The starting design is a 112-residue nanobody (VHH) that sits against a mostly helical face, and the adjoining loops, of aminoglycoside 2'-N-acetyltransferase I from Streptoalloteichus. All structures and changes in binding described here are predicted, not measured.

Target sequence: MRTVRDEELTTAELAELRAFLDAAYDYEFGDEDWRHALGGWHVLGSVDGALVAHAAVIPRTLHSGSRAWRTGYVEAVGVRPDQRGHGHGRTVMLAAADHLRTTYELGALSAGPQNWAFYERLGWLRWTGPTFVEVNGERRRTTEDDGEVFVLPTPATGEFDQTAPLVCEWRSGDAW

Starting design: EVQLVESGGGLVQAGGSLRLSCVASGITIDDNLMAWYRQPPGNERDWVATIFDDYIGYADSVKGRFTVSRDNAKNTLYLQMNSLEPEDTATYYCWDQQKNIWGQGTLVTVSS

Backbone model:
Amino acid sequence: MRTVRDEELTTAELAELRAFLDAAYDYEFGDEDWRHALGGWHVLGSVDGALVAHAAVIPRTLHSGSRAWRTGYVEAVGVRPDQRGHGHGRTVMLAAADHLRTTYELGALSAGPQNWAFYERLGWLRWTGPTFVEVNGERRRTTEDDGEVFVLPTPATGEFDQTAPLVCEWRSGDAW
Amino acid sequence: EVQLVESGGGLVQAGGSLRLSCVASGITIDDNLMAWYRQPPGNERDWVATIFDDYIGYADSVKGRFTVSRDNAKNTLYLQMNSLEPEDTATYYCWDQQKNIWGQGTLVTVSS
Repeated sequence: MRTVRDEELTTAELAELRAFLDAAYDYEFGDEDWRHALGGWHVLGSVDGALVAHAAVIPRTLHSGSRAWRTGYVEAVGVRPDQRGHGHGRTVMLAAADHLRTTYELGALSAGPQNWAFYERLGWLRWTGPTFVEVNGERRRTTEDDGEVFVLPTPATGEFDQTAPLVCEWRSGDAW
Repeated sequence: EVQLVESGGGLVQAGGSLRLSCVASGITIDDNLMAWYRQPPGNERDWVATIFDDYIGYADSVKGRFTVSRDNAKNTLYLQMNSLEPEDTATYYCWDQQKNIWGQGTLVTVSS
């Protein structure tokens, strides 16, 4: 596993990563998904010099009540299709968690129900409170994301209530 | 009752080695994600190393110098620290993710 900042990847490495993600997501990985995976850190798994797994950790701010967290938001988790079932996804997520515990006050991600058990076994906690996105100082409900946001506490998280409102900042594309 | 008890800290000269131990009771460490953290004087706790099944992770500052391991029969986590430097001076803690339990720490002082 190799953990690097965005700017440490060459143009060729970024092109390889994009092609990897396109394949890992069955070519349903769009330009906005790609933009969401940039601006932070990448955890890269390789076998014989070939990329087999990836996760991005992106800086975001999440809020609950009066508490705001510098958050490592995990994006673009993928395993090369012919390498699935070998534990690469688990390994890349454990390395991403090690990184975010070093850099951020909280980890977070969004995942569909088919992946909930996977993240729960790794110690991620499903947020049960209502989710929101903040647009121009006003909160909007993201009811389709309720129950699909997971958090990973760090030594710096402090106390929190998984049943309270959780708020992210607006971005183009999917809010969570 | 779950407890983690660190030992093996002390004063060592730069370039030296120490092995830290963390004895667990009330949990079985072979099923858990376990980690070492350290807190330098006047600073926050920093992640050092993680072990979970066959996964091992290290902070960049310790790669190649520190080795985490465990002995499941003794329910003990180890940190072998080689090529110690003054910046490694800290209180070292073990941590269990599942129970979110910390040990009380063991002080390592590296002198030049």

Numbering runs sequentially along each chain and follows no antibody scheme. The binder's CDR2 lies on the helices. Its D53 and D54 form salt bridges with target R90, F52 rests on target L94, and T50 hydrogen-bonds to target D98. Binder Y55 stretches across target T91, L94, A95 and D98, hydrogen-bonding to D98 and the A95 backbone.

In CDR3, W95 leans on target R101, while Q97 hydrogen-bonds to that arginine and to the backbone of target L122. The framework takes part too, with W47 against target D98, and Y37 and W102 against target P155. Each step makes substitutions in the template, meaning the best design so far, and is judged against it.

Step 1 combines D30->G and G57->N, which are predicted to make the binder superior to the template. Position 30, in CDR1, has no lasting contact with the target before or after. In CDR2, G57 only grazes target D98, whereas N57 hydrogen-bonds to it. An amide is a natural donor for a carboxylate, so this is the likelier source of the gain, although the step does not separate the substitutions. Both are carried forward.

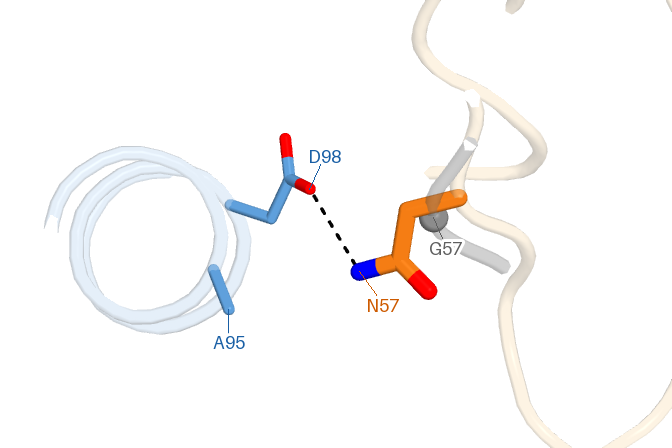
G57->N beside target A95 and D98, with the old residue in gray, the new side chain in orange and target residues in blue. In every panel, a dashed line is a polar contact in that particular model; the discussion ignores those that don't recur across predictions.

Step 2, D53->E: a better binder, by prediction. This CDR2 position keeps its salt bridge to target R90, and now also lies against that arginine and pairs with target R121. The extra methylene probably lets the same charge reach further into this basic patch. E53 joins the template.

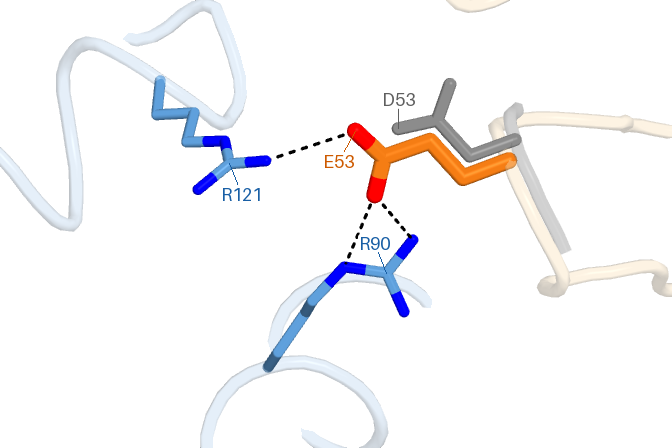
D53->E with target R90 and R121.

In step 3, the variant with T50->K and Y55->V shows far poorer predicted binding. In the template, both CDR2 residues hydrogen-bond to target D98, and the tyrosine also covers the neighboring helix surface. The variant cannot be placed reliably, so its contacts are unknown. Valine lacks tyrosine's reach and hydroxyl, and lysine may be too long for threonine's place, but either could be responsible. The template stays.

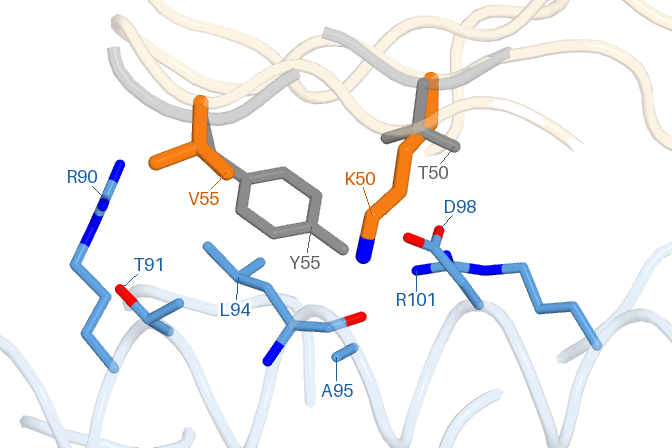
Y55->V and T50->K, laid onto the earlier design's pose, with target R90, T91, L94, A95, D98 and R101.

Step 4 is Q97->H. Should it be adopted, the target is expected to be held more weakly. The CDR3 glutamine hydrogen-bonds to target R101 and the L122 backbone, while histidine simply rests on target G123. A flexible amide can donate and accept at once, in a geometry the ring apparently cannot match. Binder W95 gains contact with target P155, but that does not compensate, and Q97 is retained.

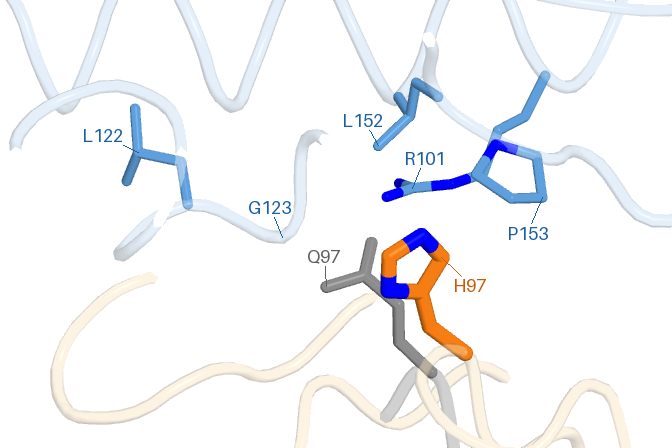
Q97->H among target R101, L122, G123, L152 and P153.

Step 5 brings the F52->D variant, and here is how it fares: it is predicted to bind the target worse. The backbone hydrogen bond from this CDR2 position to target R90 survives, and aspartate adds a salt bridge to that arginine, but the contact with target L94 disappears. With binder E53 and D54 already nearby, more negative charge seems to be worth less than covering a hydrophobic leucine. F52 stays.

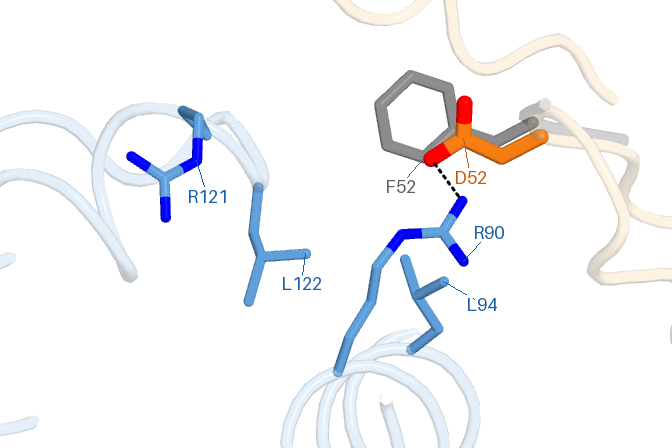
F52->D with target R90, L94, R121 and L122.

When you put Q98->R and N100->L into the binder in step 6, predicted affinity for the target rises. Neither CDR3 position engages the target consistently beforehand, and binder R98 still does not. L100, however, settles on target P153, and binder W95 gains contact with target P155. Proline rings offer nonpolar surface, which plausibly suits leucine, though this step alone cannot assign the credit. Both substitutions enter the template.

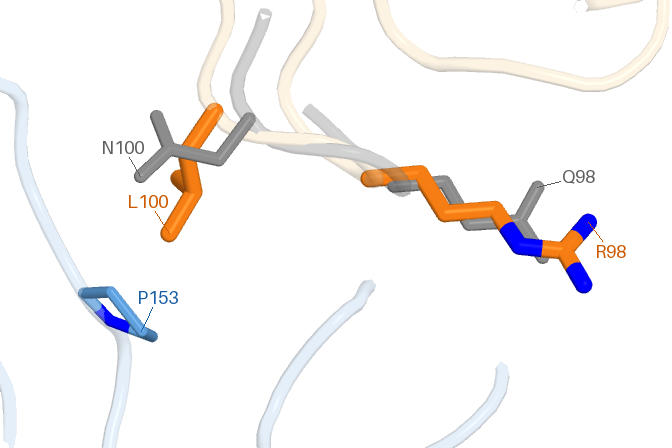
N100->L and Q98->R, with target P153.

In step 7, T50->E and Y55->M together make the binder, as modelled, far inferior to the template. Both positions lose their hydrogen bonds to target D98, and the binder shifts on the target. E50 pairs with target R101, while M55 lies against target R90, L94 and L122. Other contacts rearrange: binder W47, for example, leaves target T102 and meets R101, which binder L33 no longer touches. Repulsion between E50 and target D98 may contribute, as may the loss of the tyrosine. Neither substitution is kept.

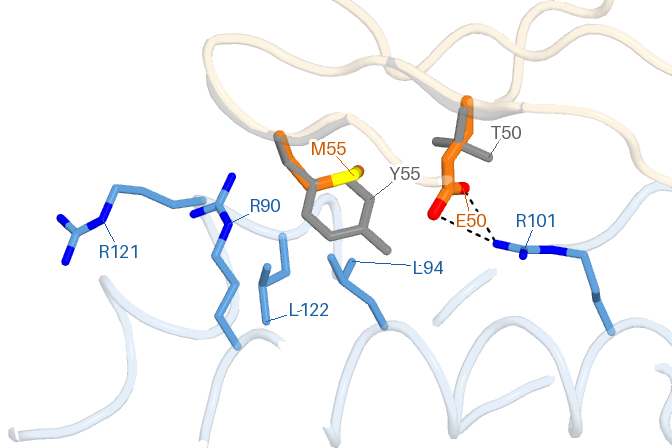
Y55->M and T50->E, with the old binder laid onto the new pose, beside target R90, L94, R101, R121 and L122.

Step 8, Y55->W: a worse binder in the prediction. Tryptophan covers target T91, L94 and A95 and still hydrogen-bonds to D98, but it lacks tyrosine's bond to the A95 backbone. Binder W47 also loses target T102, and binder F52 loses its backbone bond to target R90. The larger ring seems to unsettle its neighbors, suggesting that an aromatic donor must also have the proper shape. Y55 remains.

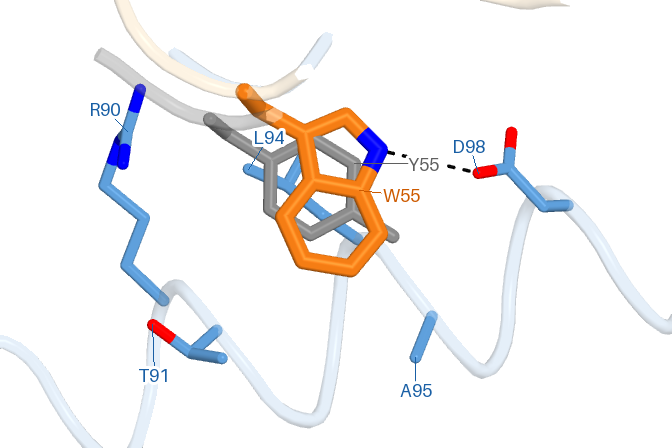
Y55->W with target R90, T91, L94, A95 and D98.

The step 9 variant, carrying E53->G and N57->G, shows much poorer computed binding. The salt bridge to target R90 and the hydrogen bond to target D98 both dwindle to glancing contacts, and a new contact between binder F52 and target L122 does not make up for them. Glycine offers no side chain and may also loosen CDR2. How the loss divides between the positions is unknown, and the template is unchanged.

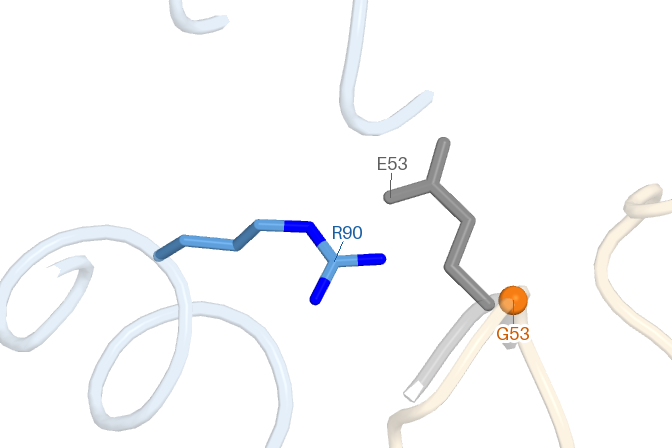
E53->G next to target R90.

Step 10 pairs F52->W with D54->S. Should these be adopted, the predicted hold on the target will be far weaker. Tryptophan spreads over target R90, L94 and L122 but lacks the backbone hydrogen bond that F52 makes to R90. Serine gives up the salt bridge to R90 and finds no stable partner. Broader packing apparently cannot replace these polar links, although neither substitution is tested alone. Both are dropped.

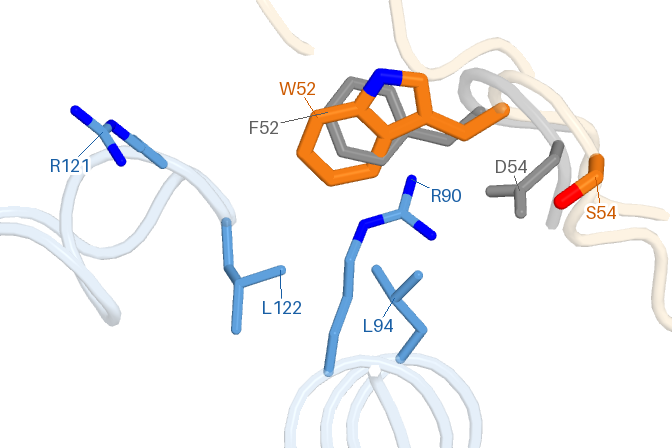
F52->W and D54->S with target R90, L94, R121 and L122.

For step 11, with F52->Y and N57->Q, the story is this: the variant is predicted to bind far worse. Tyrosine keeps the phenylalanine's contacts and adds a hydrogen bond to the backbone of target R121. Glutamine, longer than asparagine, loses the bond to target D98 and only brushes it. A misplaced amide may matter, but the contacts do not explain so large a loss. The template keeps F52 and N57.

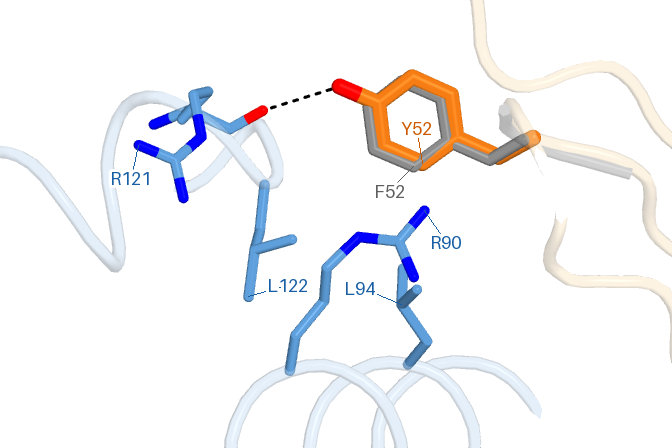
F52->Y with target R90, L94, R121 and L122.

When you put F52->L and Y55->N into the binder in step 12, modelled affinity falls steeply. In the template, both aromatic rings cover target L94, and the tyrosine also bonds to target D98 and the A95 backbone. No dependable arrangement emerges for the variant. The smaller side chains presumably leave this stretch of helix poorly covered, and neither is adopted.

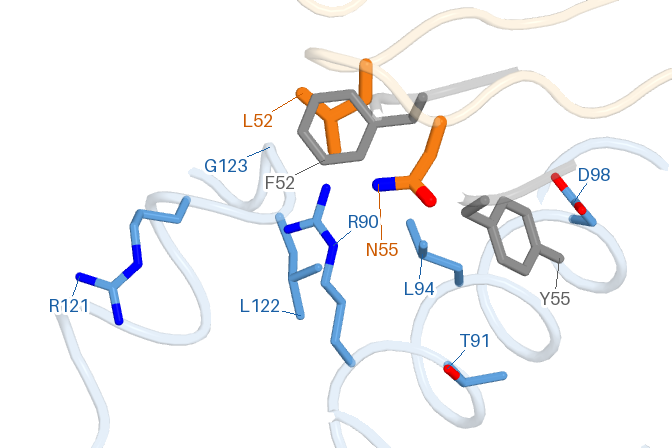
Y55->N and F52->L with target R90, T91, L94, D98, R121, L122 and G123.

In step 13, Y55->E and L100->V are expected to leave the binder far inferior to the template. Its position on the target becomes uncertain, so we can reason only from the old contacts. Glutamate would bring a negative charge to where tyrosine bonds with target D98, and valine may fall short of target P153, which leucine reaches. Either or both could do the damage, and the pair is discarded.

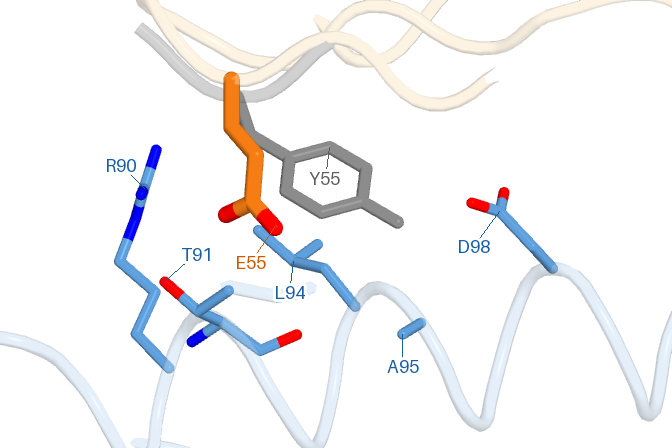
Y55->E, laid onto the earlier design's pose, with target R90, T91, L94, A95 and D98.

Step 14, L33->E with W95->K: a much worse predicted binder. In the template, L33 of CDR1 and W95 of CDR3 both lie against target R101, and W95 also meets target P155. The variant has no trustworthy placement. Glutamate might look like a partner for arginine, but R101 seems to be held here largely through packing, and lysine would bring a like charge close to it. The template stands.

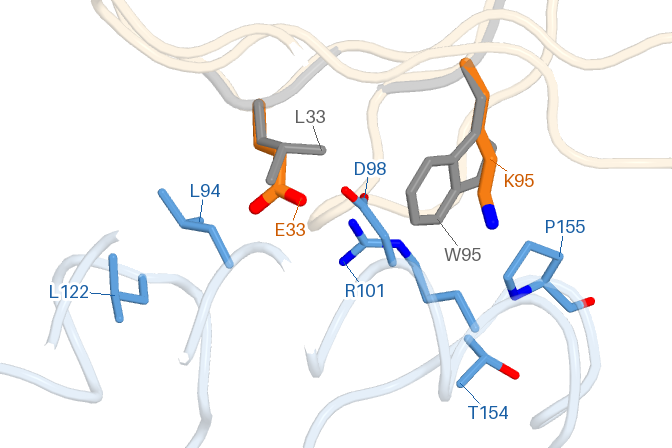
L33->E and W95->K, laid onto the earlier design's pose, with target L94, D98, R101, L122, T154 and P155.

In step 15, the L100->N variant shows poorer modelled binding. Asparagine leaves target P153 and merely skims T154 and P155. Because binder R98 is still present, this reversal isolates position 100, and it supports the inference that leucine's nonpolar contact contributes to the gain in step 6. L100 is kept.

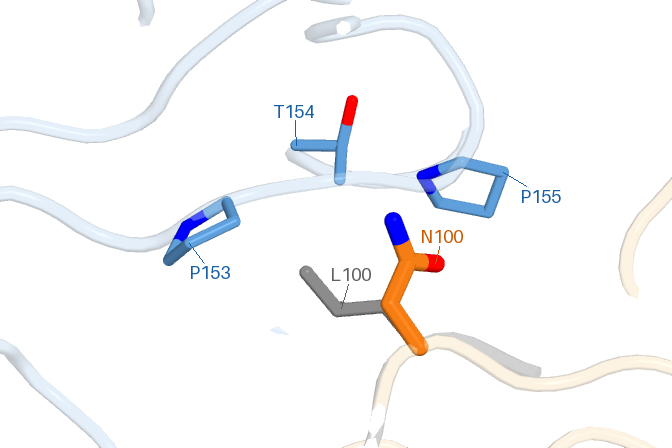
L100->N beside target P153, T154 and P155.

Step 16 is Q97->K. Should it be adopted, the target is predicted to be held far more weakly. The variant cannot be positioned with confidence. Glutamine bonds to both target R101 and the L122 backbone, whereas a lysine side chain cannot accept a hydrogen bond and would probably repel the arginine. Together with step 4, this suggests that the site favors glutamine's amide, and Q97 stays.

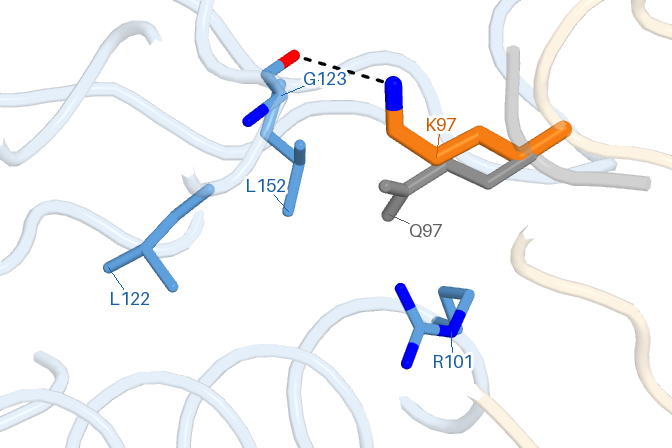
Q97->K with target R101, L122, G123 and L152.

The best design overall is the template established in step 6, carrying D30->G, D53->E, G57->N, Q98->R and N100->L. It is predicted to bind far better than the starting design, and its interface is modelled with confidence.

Final design: EVQLVESGGGLVQAGGSLRLSCVASGITIGDNLMAWYRQPPGNERDWVATIFEDYINYADSVKGRFTVSRDNAKNTLYLQMNSLEPEDTATYYCWDQRKLIWGQGTLVTVSS

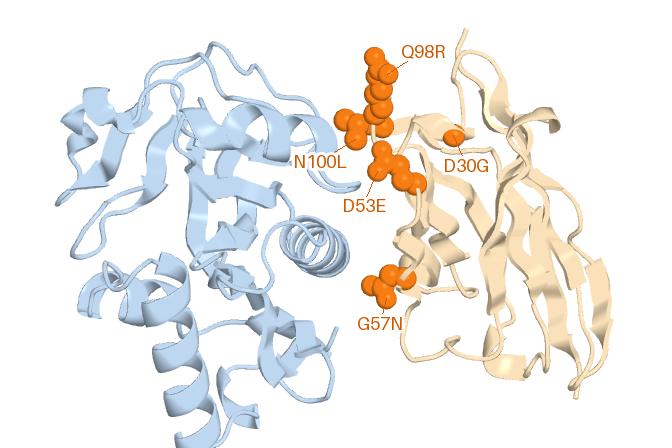
The whole final complex, with the target in pale blue, the binder in pale orange and the side chains that differ from the start as orange spheres.

Against this target, the predictions favor a CDR2 that combines charge, hydrogen bonding and aromatic cover. Target R90 is best met by acidic side chains at binder positions 53 and 54, with glutamate preferred at 53. Target D98 suits the neutral donors of binder T50, Y55 and N57, and target L94 suits the rings of binder F52 and Y55. Beyond CDR2, the predictions favor glutamine at binder position 97, linking target R101 and the L122 backbone. Around it they favor nonpolar or aromatic side chains: binder L33 and W95 on target R101, L100 on target P153, Y37, W95 and W102 on target P155, and W47 on target D98 and T102.

The single substitutions argue against trading the ring at binder position 52 for a charge, enlarging the ring at 55, replacing the amide at 97 with histidine or lysine, and returning 100 to asparagine. The paired ones, where blame is less certain, warn against placing acids near target D98, stripping away the partners of target R90 and D98, and putting charges in place of the side chains that pack around target R101.